Redesigning a nanobody against a bacterial N-acetyltransferase domain protein

The target was a bacterial N-acetyltransferase domain-containing protein, represented by this sequence: MQIECCTEEHIEICASLLSQVYAEPEYGENWKDTDACSYLKRFYKIEPTGCFVAIKNKEIIGAIFSYSYPWQAETLIYIQELFVSVKYRNMGIAKSLLNSLGNGKTVRAWLVANDNTSASGFYKKMGFKKNSSYKLNSGQINT

The starting binder was a nanobody of 113 residues: EVQLVESGGGVVQPGGSLRLSCVASRIKEPLKYMAWYRQTPGNQRDWLATIFLNGKAFYADSVKGRFTVSRDNAKNTVYLQMNSLRPEDTALYYCRDPITGYWGQGTLVTVSS

Structure prediction before any mutation:
Amino acid sequence: MQIECCTEEHIEICASLLSQVYAEPEYGENWKDTDACSYLKRFYKIEPTGCFVAIKNKEIIGAIFSYSYPWQAETLIYIQELFVSVKYRNMGIAKSLLNSLGNGKTVRAWLVANDNTSASGFYKKMGFKKNSSYKLNSGQINT
Amino acid sequence: EVQLVESGGGVVQPGGSLRLSCVASRIKEPLKYMAWYRQTPGNQRDWLATIFLNGKAFYADSVKGRFTVSRDNAKNTVYLQMNSLRPEDTALYYCRDPITGYWGQGTLVTVSS
Repeated sequence: MQIECCTEEHIEICASLLSQVYAEPEYGENWKDTDACSYLKRFYKIEPTGCFVAIKNKEIIGAIFSYSYPWQAETLIYIQELFVSVKYRNMGIAKSLLNSLGNGKTVRAWLVANDNTSASGFYKKMGFKKNSSYKLNSGQINT
Repeated sequence: EVQLVESGGGVVQPGGSLRLSCVASRIKEPLKYMAWYRQTPGNQRDWLATIFLNGKAFYADSVKGRFTVSRDNAKNTVYLQMNSLRPEDTALYYCRDPITGYWGQGTLVTVSS
């Protein structure tokens, strides 16, 4: 298993994988491949250097899409997506992808994860802590 | 190491059709992904389509509806069916393994009256 920089030609492959992973019962999502492509391409274009793929047996089996931004006196990383093929879970792939973001240094990062999925337990094991002061809010902007 | 060989290029009139082939050799298993690109003089190679082992395919907007990619895994071959060809489709056409980064040698398609 090898971690490589994501390139633009990987996006369709990553999009197909995202659709498969998030269709699993614990997520229950329904991504058309074209929608997944548009989604990942947008975040890839924001910061290509924050995007990595995991390769095993000449197959893309996981990916991470992130971008950085200034926050007061530091630079933070937001993890937009981290997903691993269900066939290759529990093999340290998500950890390897996550560790690719720091260029060998400790960095502070933020993400949103569904508490009712295995993602919550993974991030806890990686040392992430839930923020008790912030809540996710959603709504419609009427025009 | 994988070897990719394109064929089927040639001269065709506008509105015509052409089918390109890409044969992969020196492999133990069929490639998981195969992509088609094209290049005009003085420009970068442009992505056209990617086909997965199971036949799922993605297309660039510029060729959607006119080009179709398919594969025969028993022959380790990927095809690009090009219909409704236009002069701007004149290019050197390549196949590529997007994982290993290997390119074929290319096959020339010329669309002219």

The site had two parts. Helices on the target supplied the acidic Glu9, Glu12 and Asp33, along with His10, Ile13, Ser16 and Cys37. Beside them, strands carried Ile55, Glu59 and Ile60, with Asn57 and Lys58 in the connecting loop. Residues are numbered sequentially along each chain, without an antibody numbering scheme.

All structures and binding outcomes here were computed, and none was measured in an experiment. Each round made one or two changes to the template, meaning the best nanobody so far.

Round 1 tried Phe58Leu + Ile99Leu, and predicted binding was about unchanged. In the binder's CDR2 loop, Phe58 had rested against target Glu12, Ser16, Asp33 and Cys37, while the smaller leucine reached only Ser16 and Asp33. In CDR3, Leu99 kept isoleucine's contacts with target Ile55, Lys58 and Ile60. Binder Pro98 picked up target Ile13 but lost its backbone hydrogen bond to His10, and binder Tyr37 lost its hydrogen bond to target Glu9. These shifts apparently mattered little overall, and the template stayed.

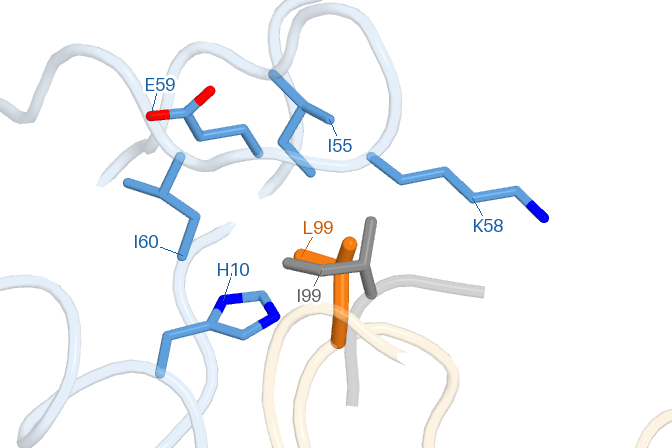
Ile99Leu near target Ile55, Lys58 and Ile60, with the old side chain in gray, the new one in orange and target residues in blue. Throughout, dashed lines are the polar contacts of just the one model drawn; the text follows the consensus of the predictions, so the two can differ.

In round 2, Phe58Trp was compared with the template, and its predicted binding was judged worse. Like phenylalanine, tryptophan touched target Ser16, Asp33 and Cys37, but it exchanged Glu12 for Ala15. The larger ring may have sat less comfortably against these helices, though the contacts showed no clear cause. The change was dropped.

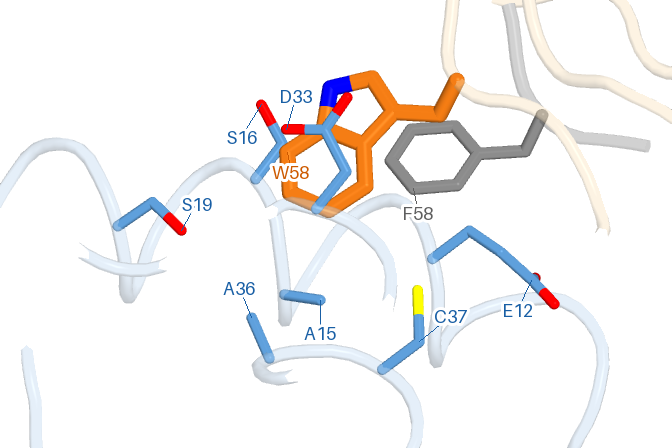
Phe58Trp among target Glu12, Ala15, Ser16, Asp33 and Cys37.

With Tyr33Ile + Phe58Lys in round 3, modelled binding deteriorated sharply. The binder's Tyr33, in CDR1, had spanned both parts of the site, lying against target Ile13 and Glu59 and hydrogen bonding to the backbone of Ile60. Isoleucine has no hydroxyl for that bond, and lysine replaced the flat ring at binder position 58 with a flexible, charged chain. The variant could not be placed reliably on the target, and either change could have been responsible.

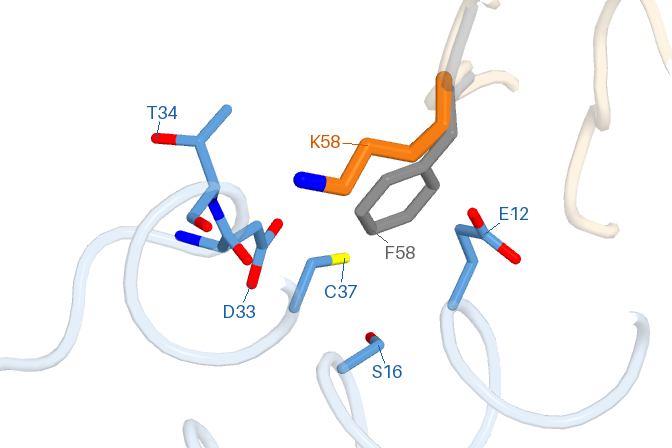
Phe58Lys laid onto the template's pose, near target Glu12, Ser16, Asp33 and Cys37.

Predicted affinity after round 4's Tyr33Asn + Phe52Thr turned out far lower. Phe52, in the binder's CDR2, had covered target Ile13 and Ser16, so both of the replaced rings had leaned on Ile13. Small polar side chains would probably cover that hydrophobic residue poorly. No trustworthy complex emerged, and the starting design remained the template.

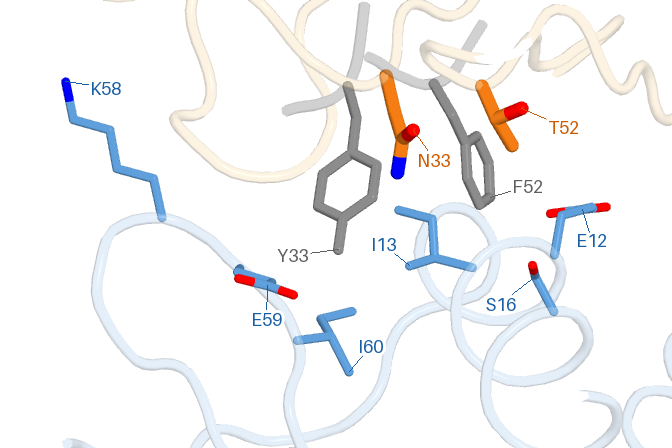
Tyr33Asn + Phe52Thr beside target Ile13, Ser16, Glu59 and Ile60.

In round 5, the Phe58Leu + Arg96Lys form was predicted to perform better than the template. Leu58 kept target Glu12 and Asp33 while giving up Ser16 and Cys37. In CDR3, Lys96 preserved arginine's packing and salt bridge with target Glu9, as another positive side chain might. Elsewhere, binder Lys32 gained a hydrogen bond to the backbone of target Asn57, binder Pro98 reached target Ile13, and binder Tyr37 lost its bond to target Glu9. Leu58 had also appeared in the neutral first round, which hints that the lysine helped, but neither change was tested alone. Both went into the new template.

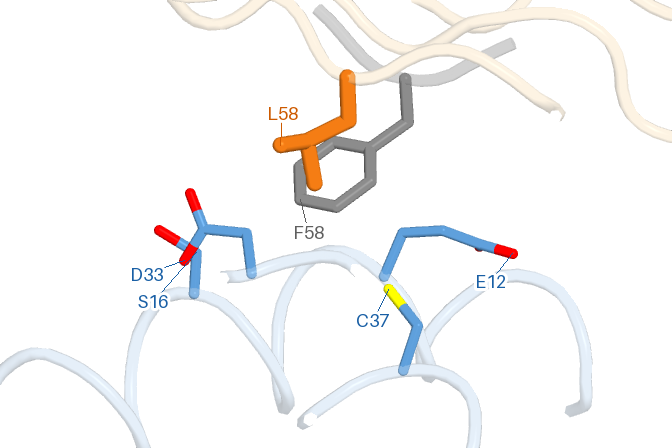
Phe58Leu facing target Glu12, Ser16, Asp33 and Cys37.

Round 6 brought Tyr33Val + Phe52Leu, which severely impaired computed binding. The rings around target Ile13 were replaced again, this time by hydrophobic side chains, and no dependable binding arrangement was found. Greasiness alone seemed insufficient: valine lacks tyrosine's reach and its hydroxyl for the target's Ile60 backbone, and leucine lacks a flat face. The pair was discarded.

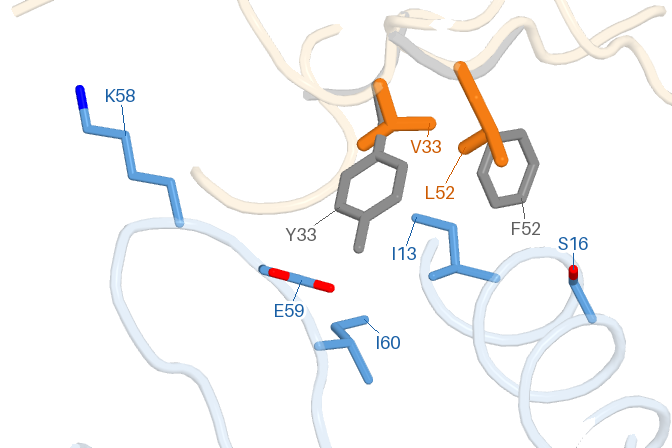
Tyr33Val + Phe52Leu overlaid on the template's pose, with target Ile13, Ser16, Glu59 and Ile60.

After Phe52Leu + Leu58Glu in round 7, predicted binding was greatly reduced. Binder Leu58 had touched target Glu12 and Asp33, so a glutamate there would be expected to meet repulsion from both. The variant also lacked the ring over target Ile13 and Ser16. It gave no reliable structure, the two effects could not be separated, and the template stood.

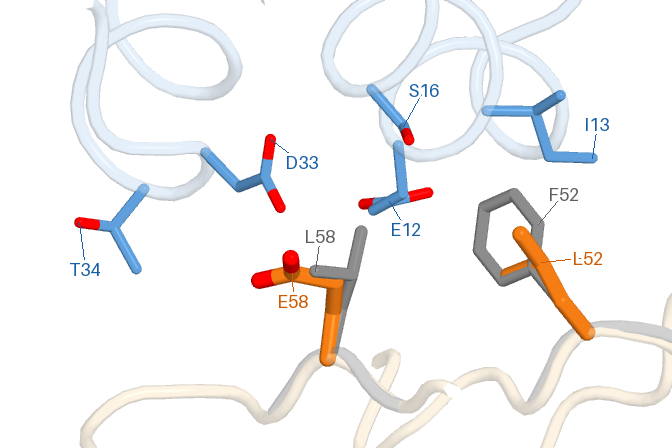
Phe52Leu + Leu58Glu placed on the template's pose, near target Glu12, Ile13, Ser16 and Asp33.

The Lys32Gln + Phe52Trp variant of round 8 was judged better than the template in predicted binding. In CDR1, Lys32 had touched target Lys58 and hydrogen bonded to the Asn57 backbone, whereas Gln32 lay against target Glu59. Trp52 met target Ile13 and Ser16, just as phenylalanine had. A broader ring may have covered them more fully, and removing a positive charge beside target Lys58 may have eased repulsion. Both changes were carried forward, with their shares of the gain unknown.

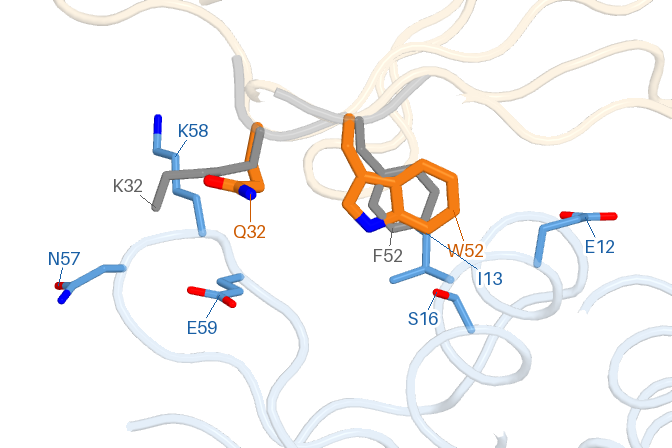
Lys32Gln + Phe52Trp with target Ile13, Ser16, Asn57, Lys58 and Glu59.

Round 9 introduced Gln32Tyr + Lys96Arg, and modelled binding deteriorated relative to the template. Tyr32 kept the contact with target Glu59 and added a hydrogen bond to it, while Arg96 matched lysine's packing and salt bridge with target Glu9. The contacts therefore did not explain the decline. Together with round 5, it was consistent with a preference for lysine at binder position 96, though the tyrosine could equally have been at fault. Neither change was kept.

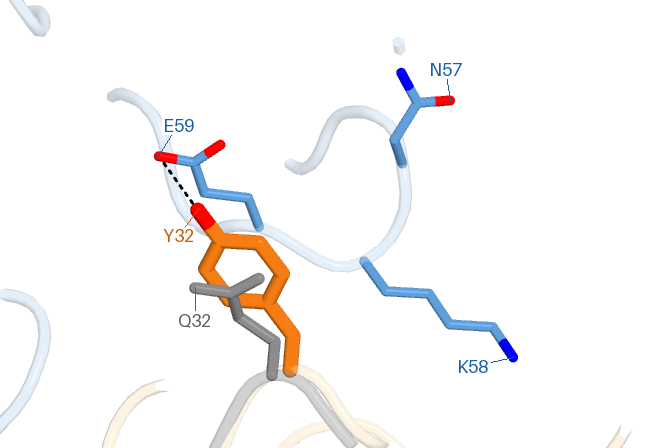
Gln32Tyr next to target Asn57, Lys58 and Glu59.

Following Thr50Arg + Lys56Leu in round 10, computed affinity came out far lower. Both positions lie in the binder's CDR2. Lys56 had formed a salt bridge with target Asp33 and a hydrogen bond with Ser16, neither of which a leucine side chain can make. Thr50 had only grazed target Glu12, and arginine may have been too bulky there despite its complementary charge. No convincing complex formed in the model, and the pair was set aside.

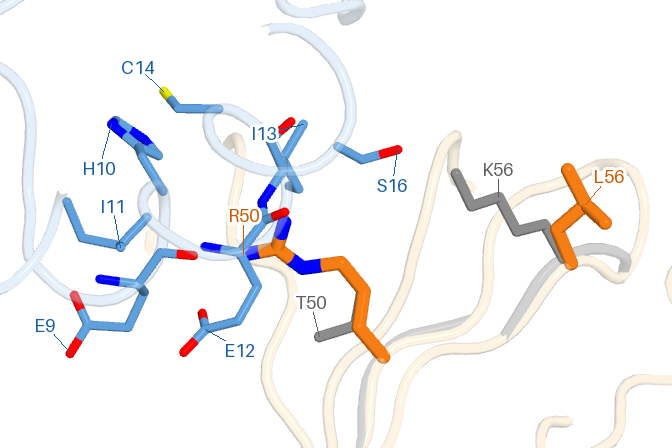
Thr50Arg + Lys56Leu laid onto the template's pose, along target Glu9, Glu12, Ile13 and Ser16.

In round 11, the Tyr33Arg + Leu58Phe form was predicted to perform far worse than the template. Its position on the target was uncertain. Phenylalanine at binder position 58 had been accommodated beside target Glu12 and Asp33 in the starting design, so suspicion fell mainly on the arginine, a charged and flexible substitute for a ring resting on target Ile13. The template was retained.

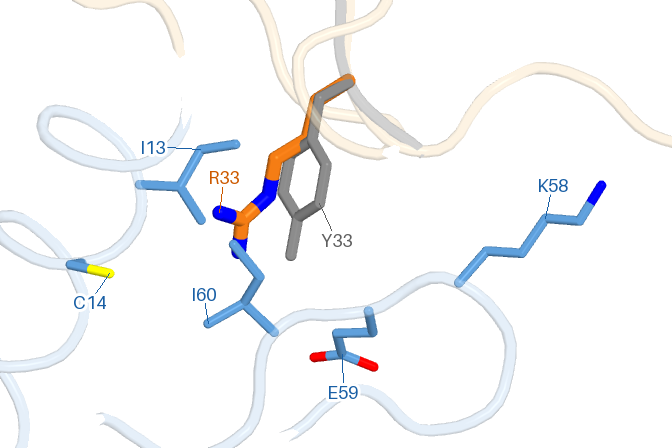
Tyr33Arg superimposed on the template's pose, near target Ile13, Glu59 and Ile60.

Round 12 tested Lys56Ile + Tyr59Trp, which badly impaired predicted binding and was not adopted. Binder Tyr59, in CDR2, had only brushed target Thr34, while Lys56 had bonded to target Ser16 and Asp33. As in round 10, a hydrophobic residue at position 56 came with the loss of any credible binding arrangement. That suggested the lysine's charged tip mattered, although a second change was present each time.

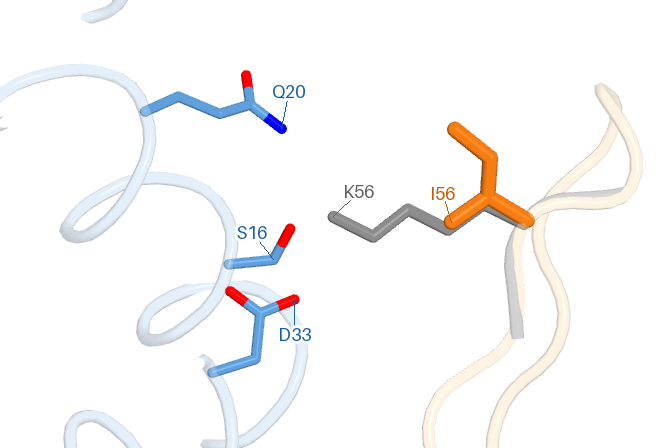
Lys56Ile set on the template's pose, beside target Ser16, Gln20 and Asp33.

After Thr100Glu in round 13, predicted binding improved. In the template, this CDR3 threonine had no consistent contact with the target, whereas glutamate formed a salt bridge with target Lys58. Neighbouring binder Ile99 regained contact with target Ile55, while binder Lys96 lost its salt bridge with target Glu9. The gain belonged to this single change, most plausibly because it put a negative charge within reach of a positive one. The variant became the template.

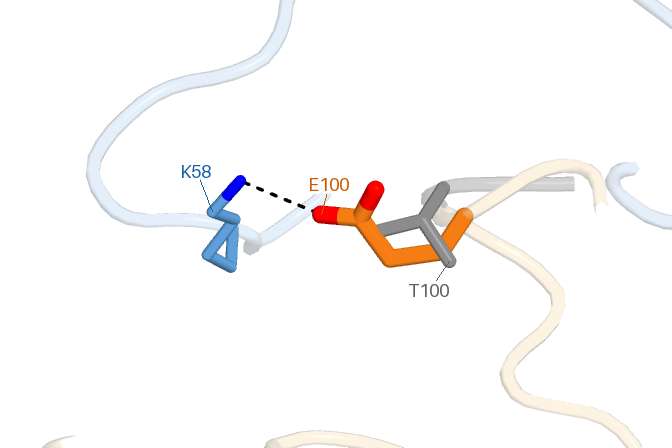
Thr100Glu beside target Lys58.

Round 14 tried Ile99Leu alone, and its computed binding was judged about equivalent to the template's. Leucine held on to target Lys58 and Ile60 but lost Ile55. Binder Pro98 also lost its backbone hydrogen bond to target His10, as in round 1. This largely hydrophobic patch seemed to accept either isomer, and Ile99 stayed.

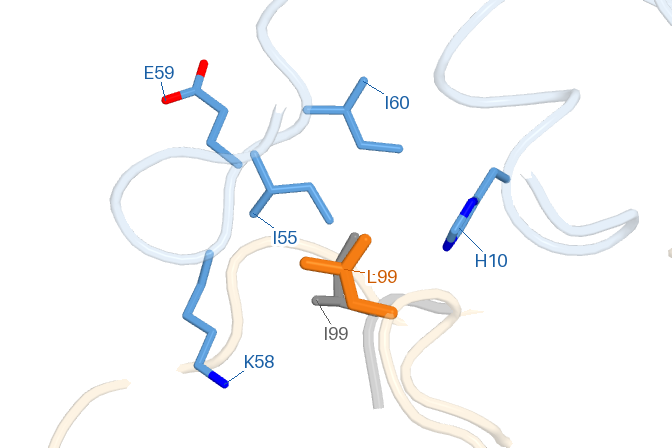
Ile99Leu with target His10, Ile55, Lys58 and Ile60.

With Tyr33Gln in round 15, modelled binding fell steeply. Glutamine can donate a hydrogen bond, but it has no ring to lay across target Ile13 and Glu59 while reaching for the Ile60 backbone. The variant could not be positioned with confidence and was dropped. With no second change involved, replacing the tyrosine was evidently enough to undo the predicted interface.

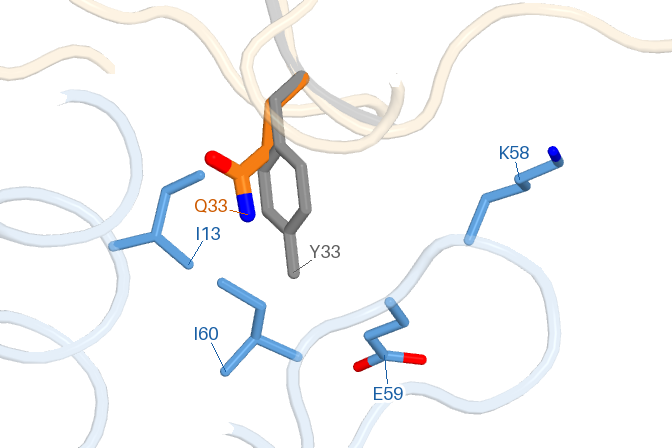
Tyr33Gln overlaid on the template's pose, near target Ile13, Glu59 and Ile60.

Predicted affinity following round 16's Tyr33Glu also turned out far lower. Glutamate lacks both the ring and a donor for the target's Ile60 backbone, and it would bring a negative charge close to target Glu59. No reliable structure was available to check that reading, and Tyr33 remained.

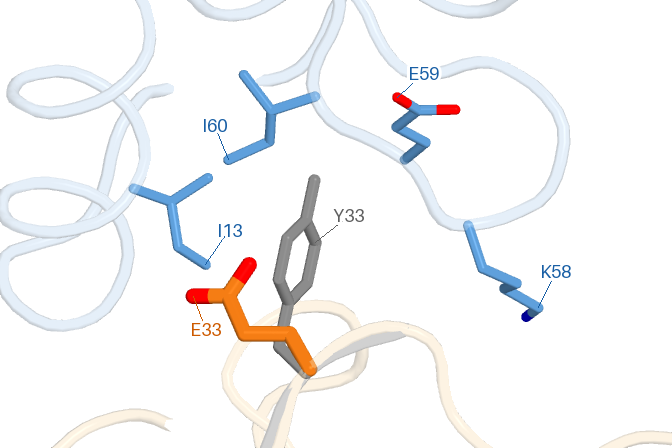
Tyr33Glu placed on the template's pose, with target Ile13, Lys58, Glu59 and Ile60.

In round 17, the Pro98Asn form was predicted to bind far worse than the template. Proline had nestled against target Glu9 and Ile13, with its backbone hydrogen bonded to His10. That bond had been lost at little apparent cost in round 14, so proline's packing or its stiffening of CDR3 was probably the greater loss. Asparagine gave no well-defined complex and was rejected.

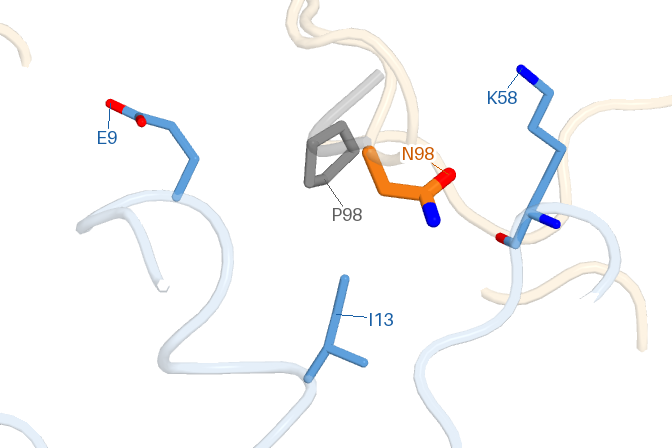
Pro98Asn laid onto the template's pose, near target Glu9, Ile13 and Lys58.

Round 18 brought Thr50His, which strongly impaired modelled binding. Where threonine had only skimmed target Glu12, histidine pressed against both Glu12 and Ile13, so the design fared worse despite the added contact. The ring may have crowded the interface, which would also fit the arginine variant in round 10. Thr50 was kept.

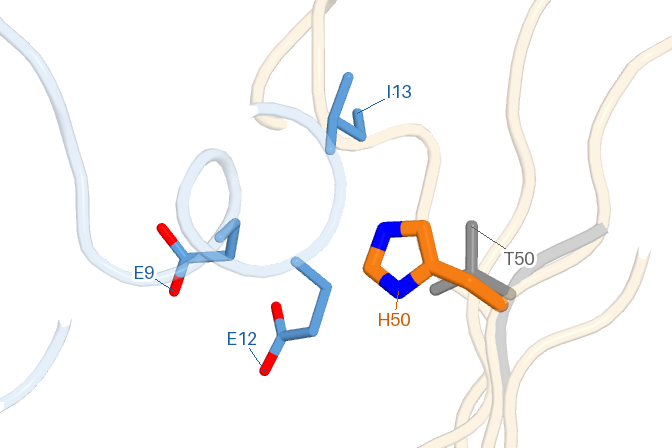
Thr50His facing target Glu9, Glu12 and Ile13.

The best design overall came from round 13 and carried Lys32Gln + Phe52Trp + Phe58Leu + Arg96Lys + Thr100Glu. Its predicted binding was far better than the starting nanobody's, and its interface was modelled with confidence.

Its sequence was: EVQLVESGGGVVQPGGSLRLSCVASRIKEPLQYMAWYRQTPGNQRDWLATIWLNGKALYADSVKGRFTVSRDNAKNTVYLQMNSLRPEDTALYYCKDPIEGYWGQGTLVTVSS

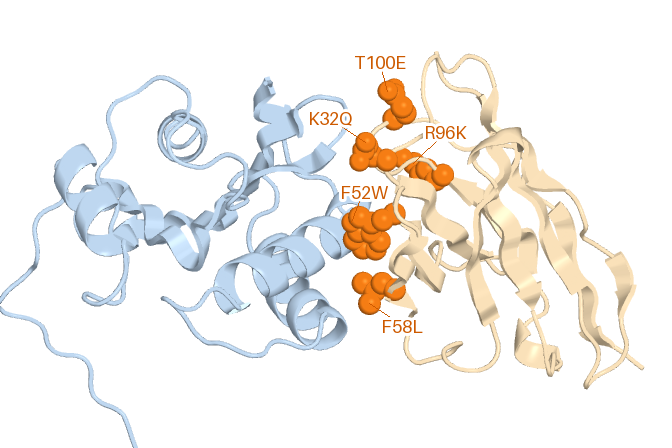
The whole final complex, with the target in pale blue, the binder in pale orange and the side chains that differ from the start as orange spheres.

Against this target, the predictions favor rings gathered around its Ile13 and Ser16. The clearest requirements are binder Tyr33, which also hydrogen bonds to the target's Ile60 backbone, and binder Pro98. An aromatic residue also appears preferred at binder position 52, with tryptophan in the best design, although that evidence comes from paired changes.

Around this core, the predictions favor complementary charges: binder Lys56 for target Asp33, binder Glu100 for target Lys58, and perhaps binder Lys96 beside target Glu9, even without a salt bridge. Leucine suits binder position 58, isoleucine or leucine suits 99, and glutamine suits 32. The binder's framework residues Trp47 and Trp103 rest on target Glu12 and Glu9 respectively, but were never varied.

The predictions argue against replacing the binder's Tyr33 or Pro98, adding bulk at its position 50, or putting tryptophan at 58. Less certainly, they also disfavor a charged residue at binder position 58 and a hydrophobic one at 56.